# A minibinder against a Cryobacterium HEPN domain protein

The target was a SAV-6107-like HEPN domain-containing protein from Cryobacterium, possibly just one domain of it.

Target sequence: MNDHDSELITQANELADTARSLAHATRAIDRPYDSYLLLGCLTAIQRSLGQVYDQLANWHSTVIDGVEYNGEDGCGAGCAPGVARAELGLRDAAQFAGIVEDALLQAHNANGVVRWFDG

The starting minibinder, 88 residues long: LIEELREGVERFRRFLESENHPLDEFQREVYKGDRLYRFLVILLRHTEKANKQAPSEESREAIEEYKKLIVEIEPLLKEGFGRLRRMQ

The predicted pose of the binder on its target:
């Protein structure tokens, strides 16, 4: 029995909805200076997402057959390949998020030397 | 699973026996081999934890096979990254 829609899941859903809305909203930039502010926010978002992926990978590395999951997925020997594959994918996600963050930071820094109109 | 992992290591070995690959293709294959190595390491760790909690012949045999494959792939990765570095 799910004893709550956890605050964690609520936050994740809200993030997903906001990201989708932002994807629509960025089709046009009404105030050119907002491009600078947006890139700063996106850089910070990517940094935070990298941390989420790393922490989830670490959580997957701690789970134990018979405690958090049932190892009857067919791998044998009490090992669940799905857990190992998820950990691997999340460690990759964290690495790629760092690369994306660096690219956004470079764009943000370059954008910041431009004298944008604010209206 | 173990047979798929063995085949993956063998495919990587055969790929490295040739010198006639474009840089992009070679880079992709070296990274694929690296990903296989990282999967083996993570899988070994999980299997060792499971064997410690509930020892079994199956888990002990799996552990030995994963270790063997790790030993086999490590020099291949050293060669692959070394060649990749020289190509760039």

The site combined a helical face of the target, carrying A84, R85, E87, L88 and D92, with the region around S61 and the loops containing I64 and A77. The binder laid its second helix across this surface, with its N-terminus and the start of its third helix at the edges. The structures were predicted, and every binding verdict was computed from them rather than measured.

Each step made several replacements in the working design, the best one up to that point.

## The edges of the site and the charged pairs

In step 1, L1→Y and A50→F in the binder were expected to lower affinity for the target. L1 had rested on the target's P81, and A50 on its G78. An alanine against a glycine may leave little room for a ring, but the variant could not be placed reliably, so crowding was only a guess. The starting design stayed.

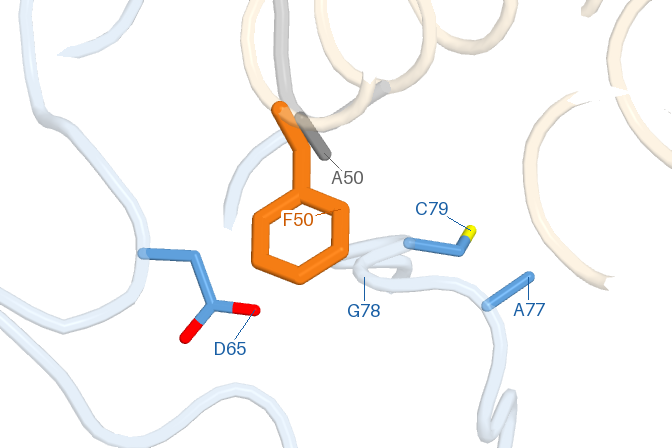
A50→F near the target's A77, G78 and C79, with the old side chain gray, the new one orange and target residues blue. These views use one predicted model apiece and draw its polar contacts as dashes; the text follows the consensus of the predictions, so the two can differ.

Where R45→K, K49→G and E58→M were made in step 2, predicted affinity slipped. K45 lost the salt bridge to the target's E87 while remaining near its positively charged R91. G49 gave up the hydrogen bonds to the target backbone at S61 and V63, and the binder's H46 came off A84. M58 traded the target's A77 for G76, apparently too little compensation, and the set was dropped.

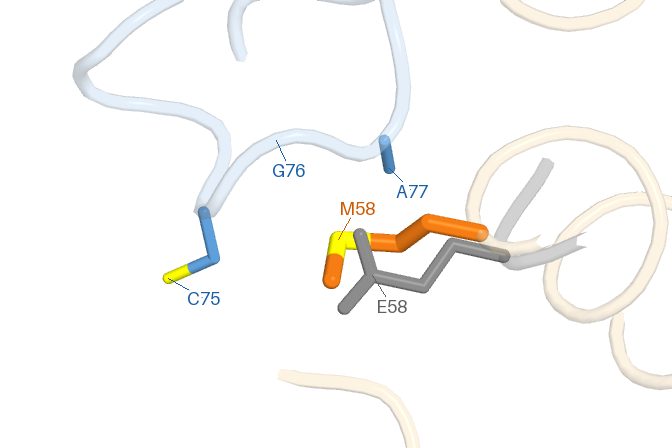
E58→M beside the target's C75, G76 and A77.

When L1→I, R35→K, F39→I and E58→I were modeled in step 3, the complex was destabilized, and none was kept. The isoleucines retained their predecessors' partners, and the binder's E4 gained a salt bridge to the target's R85. K35 still paired with the target's D92 but no longer lay against L88, and the binder's H46 again left A84. Poorer packing may have outweighed the added charge pairing.

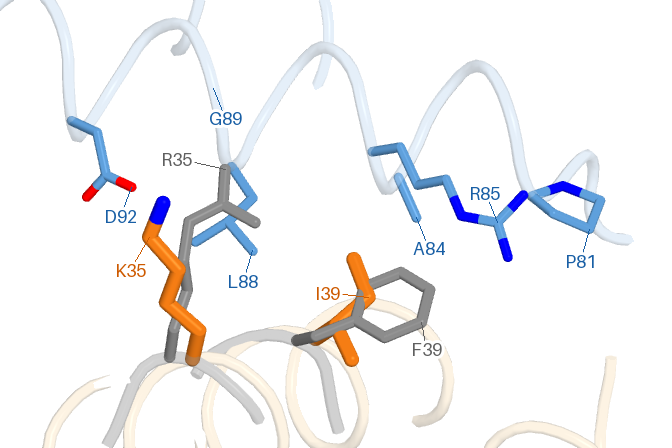
F39→I and R35→K against the target's A84, R85, L88 and D92.

## The middle of the second helix

Step 4 brought I42→N, R45→K, H46→N and A50→V: predicted binding deteriorated sharply, and the working design stood. I42 had packed against the target's A84, E87 and L88, while R45 and H46 both engaged E87. No dependable pose emerged. A polar amide would suit that largely nonpolar patch poorly, though the loss could not be assigned to any one replacement.

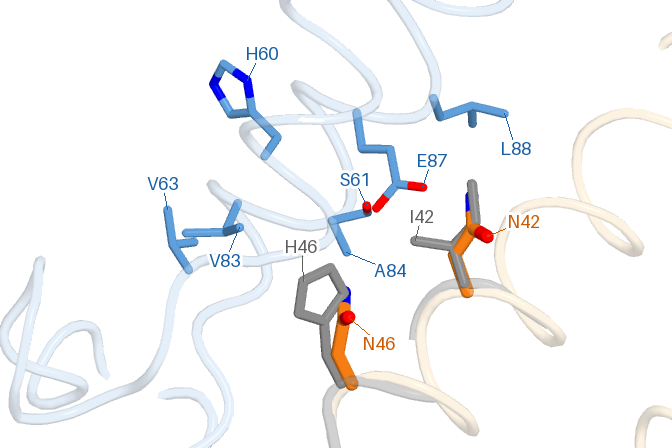
H46→N and I42→N, laid onto the earlier design's pose, with the target's S61, A84, E87 and L88.

In step 5, L1→Y, L43→K, R45→N and H46→N were expected to lower affinity greatly and were discarded. L43 had leaned on the target's C79, so lysine put a charge at a nonpolar contact, and a neutral N45 could not form a salt bridge with the target's E87. Either might have mattered, but the binder's position was too uncertain to tell.

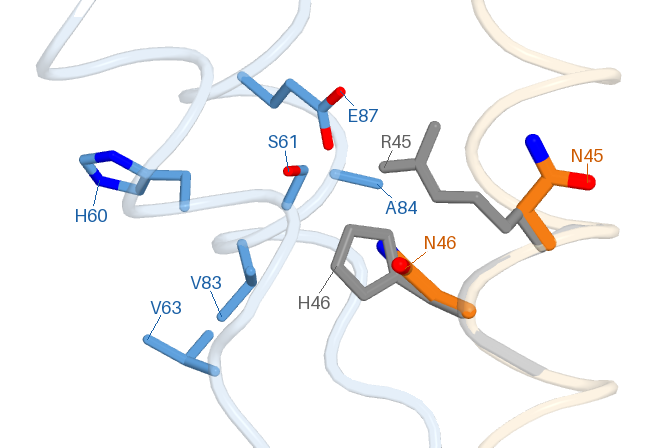
H46→N and R45→N, overlaid on the earlier design's pose, near the target's S61, V83, A84 and E87.

## The helical face and the I64 loop

Where F39→W, Q53→Y and Y66→F were made in step 6, computed affinity fell, leaving the starting design in place. F39 had covered the target's A84, R85 and L88, Q53 had met I64, and Y66 had only grazed C75. The larger rings at 39 and 53 may have been hard to accommodate, but there was no trustworthy arrangement to inspect.

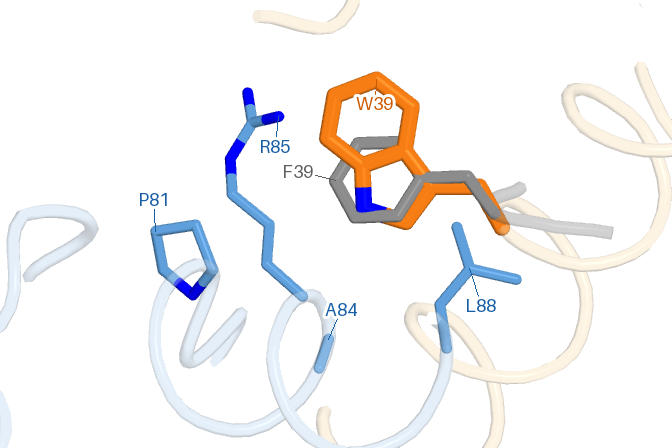
F39→W over the target's P81, A84, R85 and L88.

When Q53→H and L77→V were modeled in step 7, the complex was stabilized. H53 kept glutamine's contact with the target's I64 and also reached V67, plausibly because a compact, flat ring sits well against branched side chains. Binder position 77, in the third helix, had no persistent partner before or after, although an indirect contribution could not be excluded. Both replacements entered the working design.

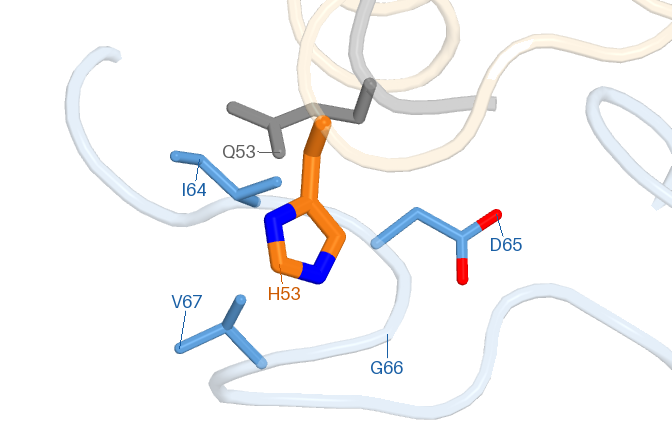
Q53→H beside the target's I64, D65, G66 and V67.

Step 8 paired F39→D with H53→F: modeled binding deteriorated badly versus the new working design, and the pair was rejected. Aspartate put a short, charged group where a ring had covered the target's A84 and L88, a likely penalty. With the binder's placement unresolved, it remained open whether F53 could serve against the target's I64 and V67.

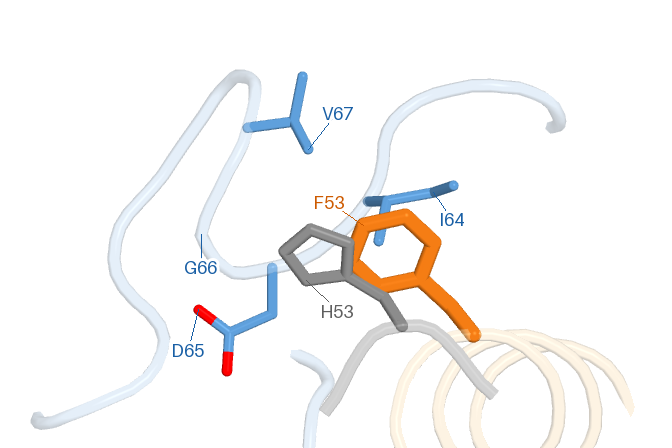
H53→F next to the target's I64 through V67.

## The stretch facing L88 and D92

In step 9, L1→H, R38→M, H46→Y and K49→Y were expected to weaken binding severely, and none was retained. R38 had lain on the target's L88 and paired with D92, H46 had hydrogen-bonded to E87, and K49 to the backbone of S61. Methionine cannot supply that charge and the tyrosines added bulk, but no reliable complex was available to test either explanation.

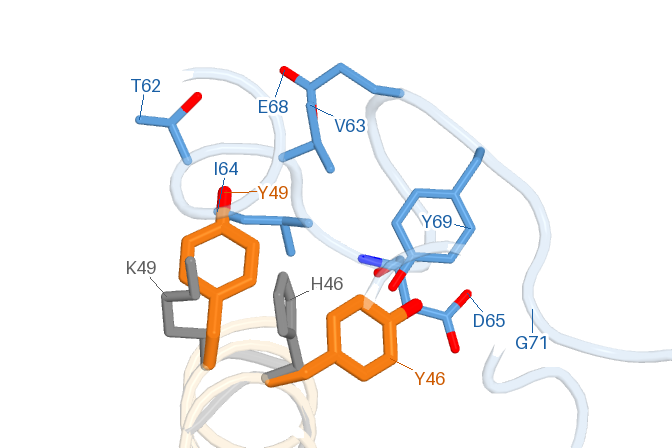
H46→Y and K49→Y, laid onto the earlier design's pose, near the target's T62, V63, I64 and Y69.

Where R35→F, I42→E, K49→L and S56→M were made in step 10, predicted affinity plunged, and the variant was set aside. Its pose was unsettled. Chemically, F35 could not pair with the target's D92, L49 had no side-chain donor for the S61 backbone, and E42 brought a negative charge to a position facing E87. The binder's S56 had only brushed A77.

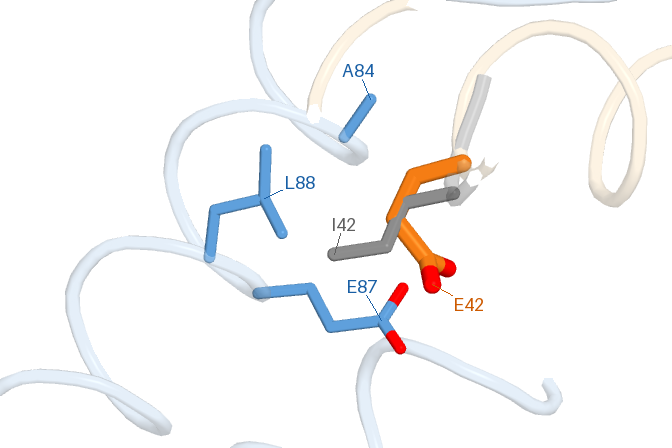
I42→E facing the target's A84, E87 and L88.

When R38→W and I42→A were modeled in step 11, the complex was strongly destabilized. W38 lost the salt bridge to the target's D92 and, despite its size, scarcely reached L88. A42 still met L88 but fell short of A84 and E87. The center of the interface had lost both charge pairing and packing, which probably explained the drop. Neither replacement was kept.

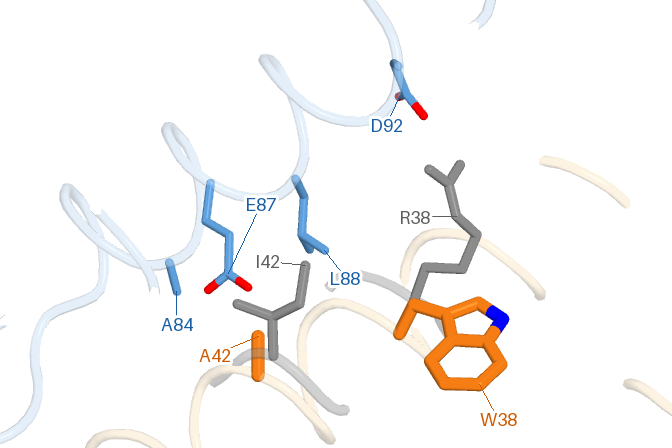
I42→A and R38→W with the target's A84, E87, L88 and D92.

Step 12 combined R35→H and R45→L: computed binding worsened, so both arginines stayed. H35 remained on the target's L88 but held D92 by a hydrogen bond instead of a salt bridge. L45 lost the target's E87 and found no lasting substitute. These acidic residues seemed to prefer long, positively charged partners.

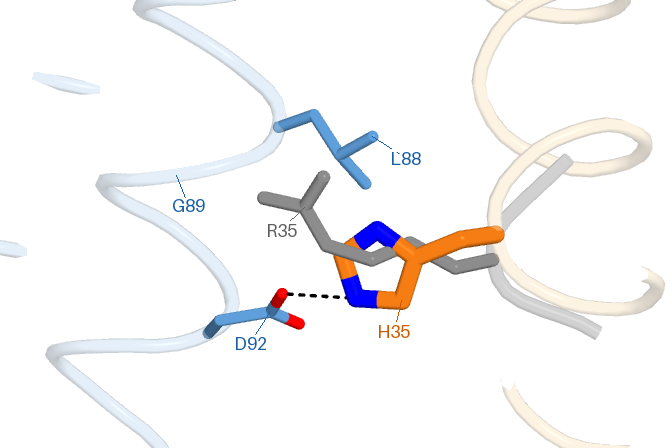
R35→H beside the target's L88, G89 and D92.

## Around the contact face

In step 13, I2→V, D24→A, E29→N and E79→R were expected to leave affinity about intact. None of these binder positions held on to the target before or after, and even the considerable shift toward positive charge made little difference. Charge appeared to count mainly where it had a direct partner. The working design was left as it was.

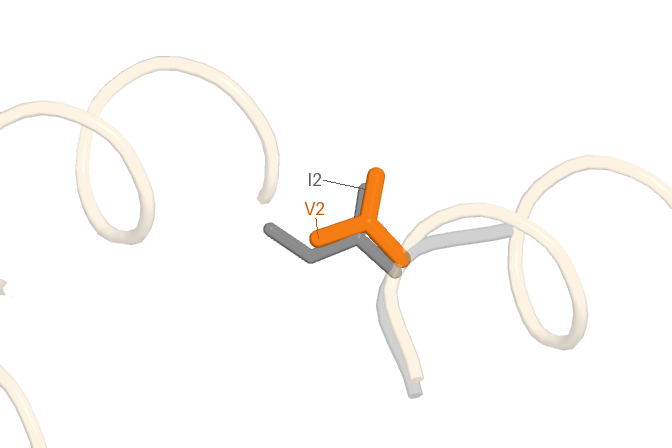
I2→V in the binder, with no target residue near enough to be drawn.

## The surface around A84 and its flanks

Where H46→R, A50→V, S56→A and E58→Y were made in step 14, predicted affinity dropped steeply, and the set was discarded. H46 had sat against the target's S61 and A84, bonded to E87, while the other three only skimmed target loops. Larger side chains at 46 and 50 might have held the helix away, but the modeled geometry was too doubtful to show it.

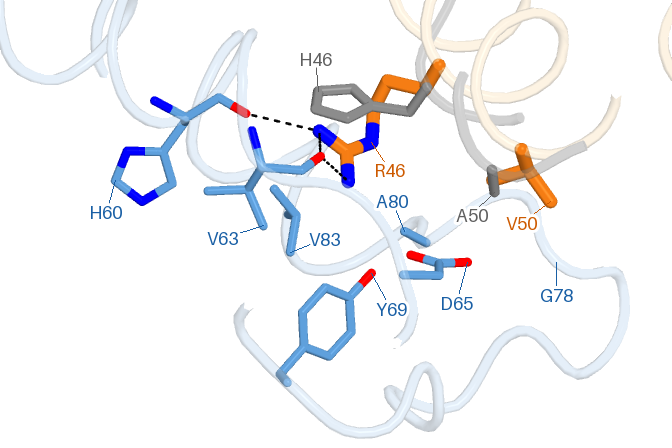
H46→R and A50→V among the target's V63, D65, G78 and V83.

When F39→W and H46→A were modeled in step 15, the complex was greatly destabilized and had no well-defined pose. Both original residues had touched the target's A84, so one neighbor grew while another shrank. Tryptophan at 39 had also featured in the setback of step 6, though neither step isolated it. The working design stood.

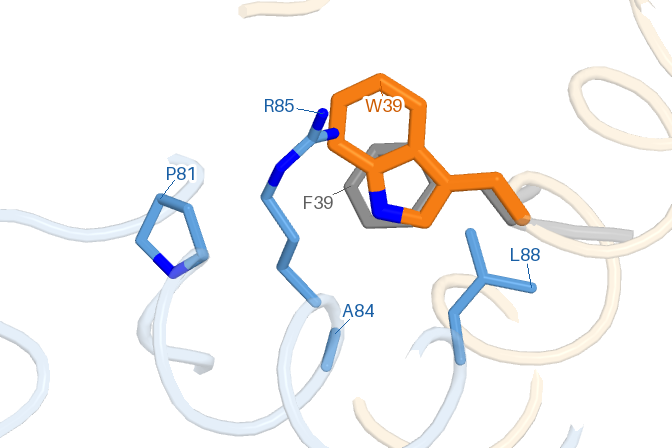
F39→W next to the target's P81, A84, R85 and L88.

Step 16 introduced L1→Y, F39→D and I42→M: predicted binding fell far below that of the working design, which was retained. F39 and I42 had jointly covered the target's A84 and L88, with L1 nearby on P81. The new contacts could not be established, but as in step 8, a carboxylate facing that nonpolar surface was a reasonable suspect.

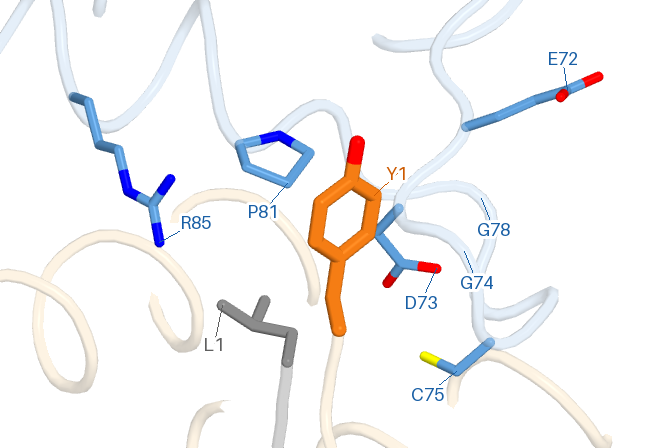
L1→Y near the target's C75, G78, P81 and R85.

In step 17, L1→Y, R35→H and H46→L were expected to reduce affinity substantially and were not adopted. Y1 stayed on the target's P81 and added a hydrogen bond to R85. H35, however, kept L88 while losing D92 altogether, and L46 lay on the target's V83 and A84, having left S61 and E87. The combined polar losses may have outweighed the gain at the terminus.

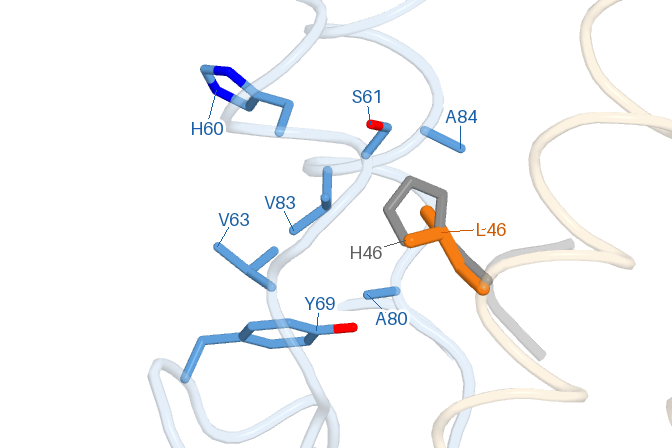
H46→L among the target's S61, V63, V83 and A84.

Where Y31→W, H46→N and E58→Y were made in step 18, predicted affinity climbed, and all three were carried forward. W31 reached the target's F96, where tyrosine had lacked a stable contact, and Y58 settled onto G76. N46 lost the bond to the target's E87 and only grazed G78, V83 and A84. Meanwhile the binder's T47 packed against G78 and hydrogen-bonded to its backbone, and K49 took over the target's I64 from H53.

The new rings may have extended the interface while a smaller residue at 46 let its neighbor approach. N46 and Y58 had both appeared in much poorer variants, a reminder that a combination's result does not transfer to each member.

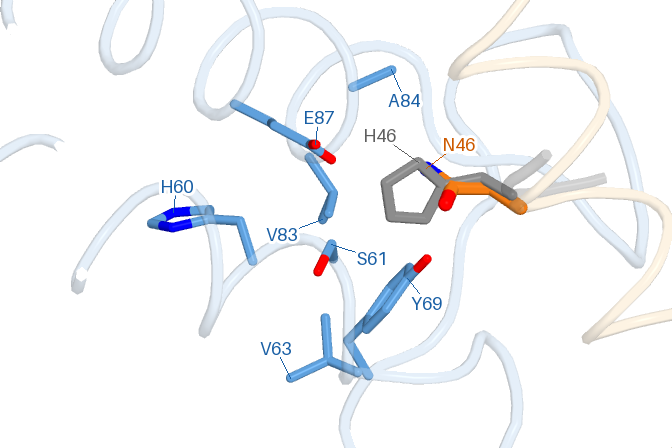
H46→N with the target's S61, V83, A84 and E87.

## The third helix and the G78 loop

When S59→N, A62→I, E64→S and F81→K were modeled in the binder in step 19, the complex was stabilized, and this became the working design. S59 had lightly touched the target's A77 and G78, N59 brushed only G78, and the other three had no consistent contact before or after. The binder's H53 regained the target's I64. A shift in helix packing was conceivable, but the contacts did not really explain the gain.

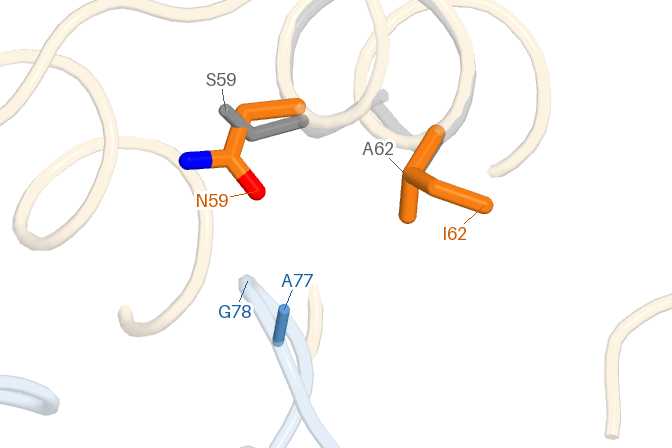
S59→N and A62→I near the target's A77 and G78.

## The interface as a whole

The design from step 19 was the best overall, with far better predicted binding than the start and a confidently modeled interface. It carried Y31→W, H46→N, Q53→H, E58→Y, S59→N, A62→I, E64→S, L77→V and F81→K.

Final sequence: LIEELREGVERFRRFLESENHPLDEFQREVWKGDRLYRFLVILLRNTEKANKHAPSEYNREIISEYKKLIVEIEPLVKEGKGRLRRMQ

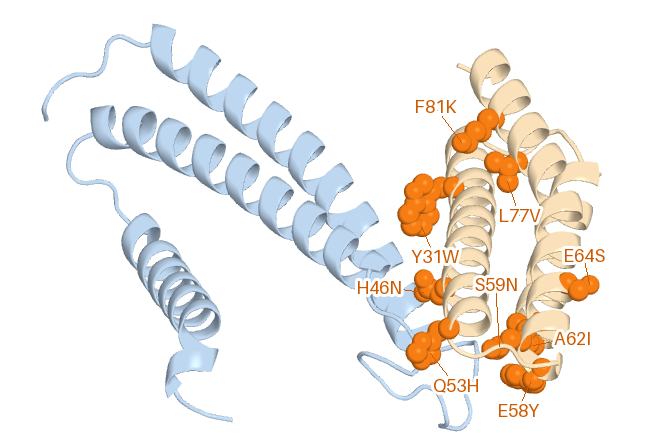
The whole final complex, with the target pale blue, the binder pale orange and side chains that differ from the start as orange spheres.

The predictions favored a hydrophobic center on the binder's second helix, with F39 and I42 covering the target's A84 and L88, and L43 also on A84. Around it they favored long, basic side chains that pack as well as bond: R35 and R38 lying over the target's L88 to reach D92, R45 pairing with E87 despite nearby R91, and K49 meeting I64 and the S61 backbone. At the edges, the better designs carried rings, with H53 on the target's I64 and V67 and Y58 ending up on A77. W31 may belong with them, though its contact with F96 was not among the main final ones. Position 46 accommodated a modest polar residue, histidine or asparagine, and its bond to E87 was dispensable.

Because replacements always came in groups, these preferences are inferences. On that footing, the predictions argued against aspartate or tryptophan at 39, small or polar residues at 42, extra bulk at 46 or 50, and giving up the arginines that face the target's E87 and D92.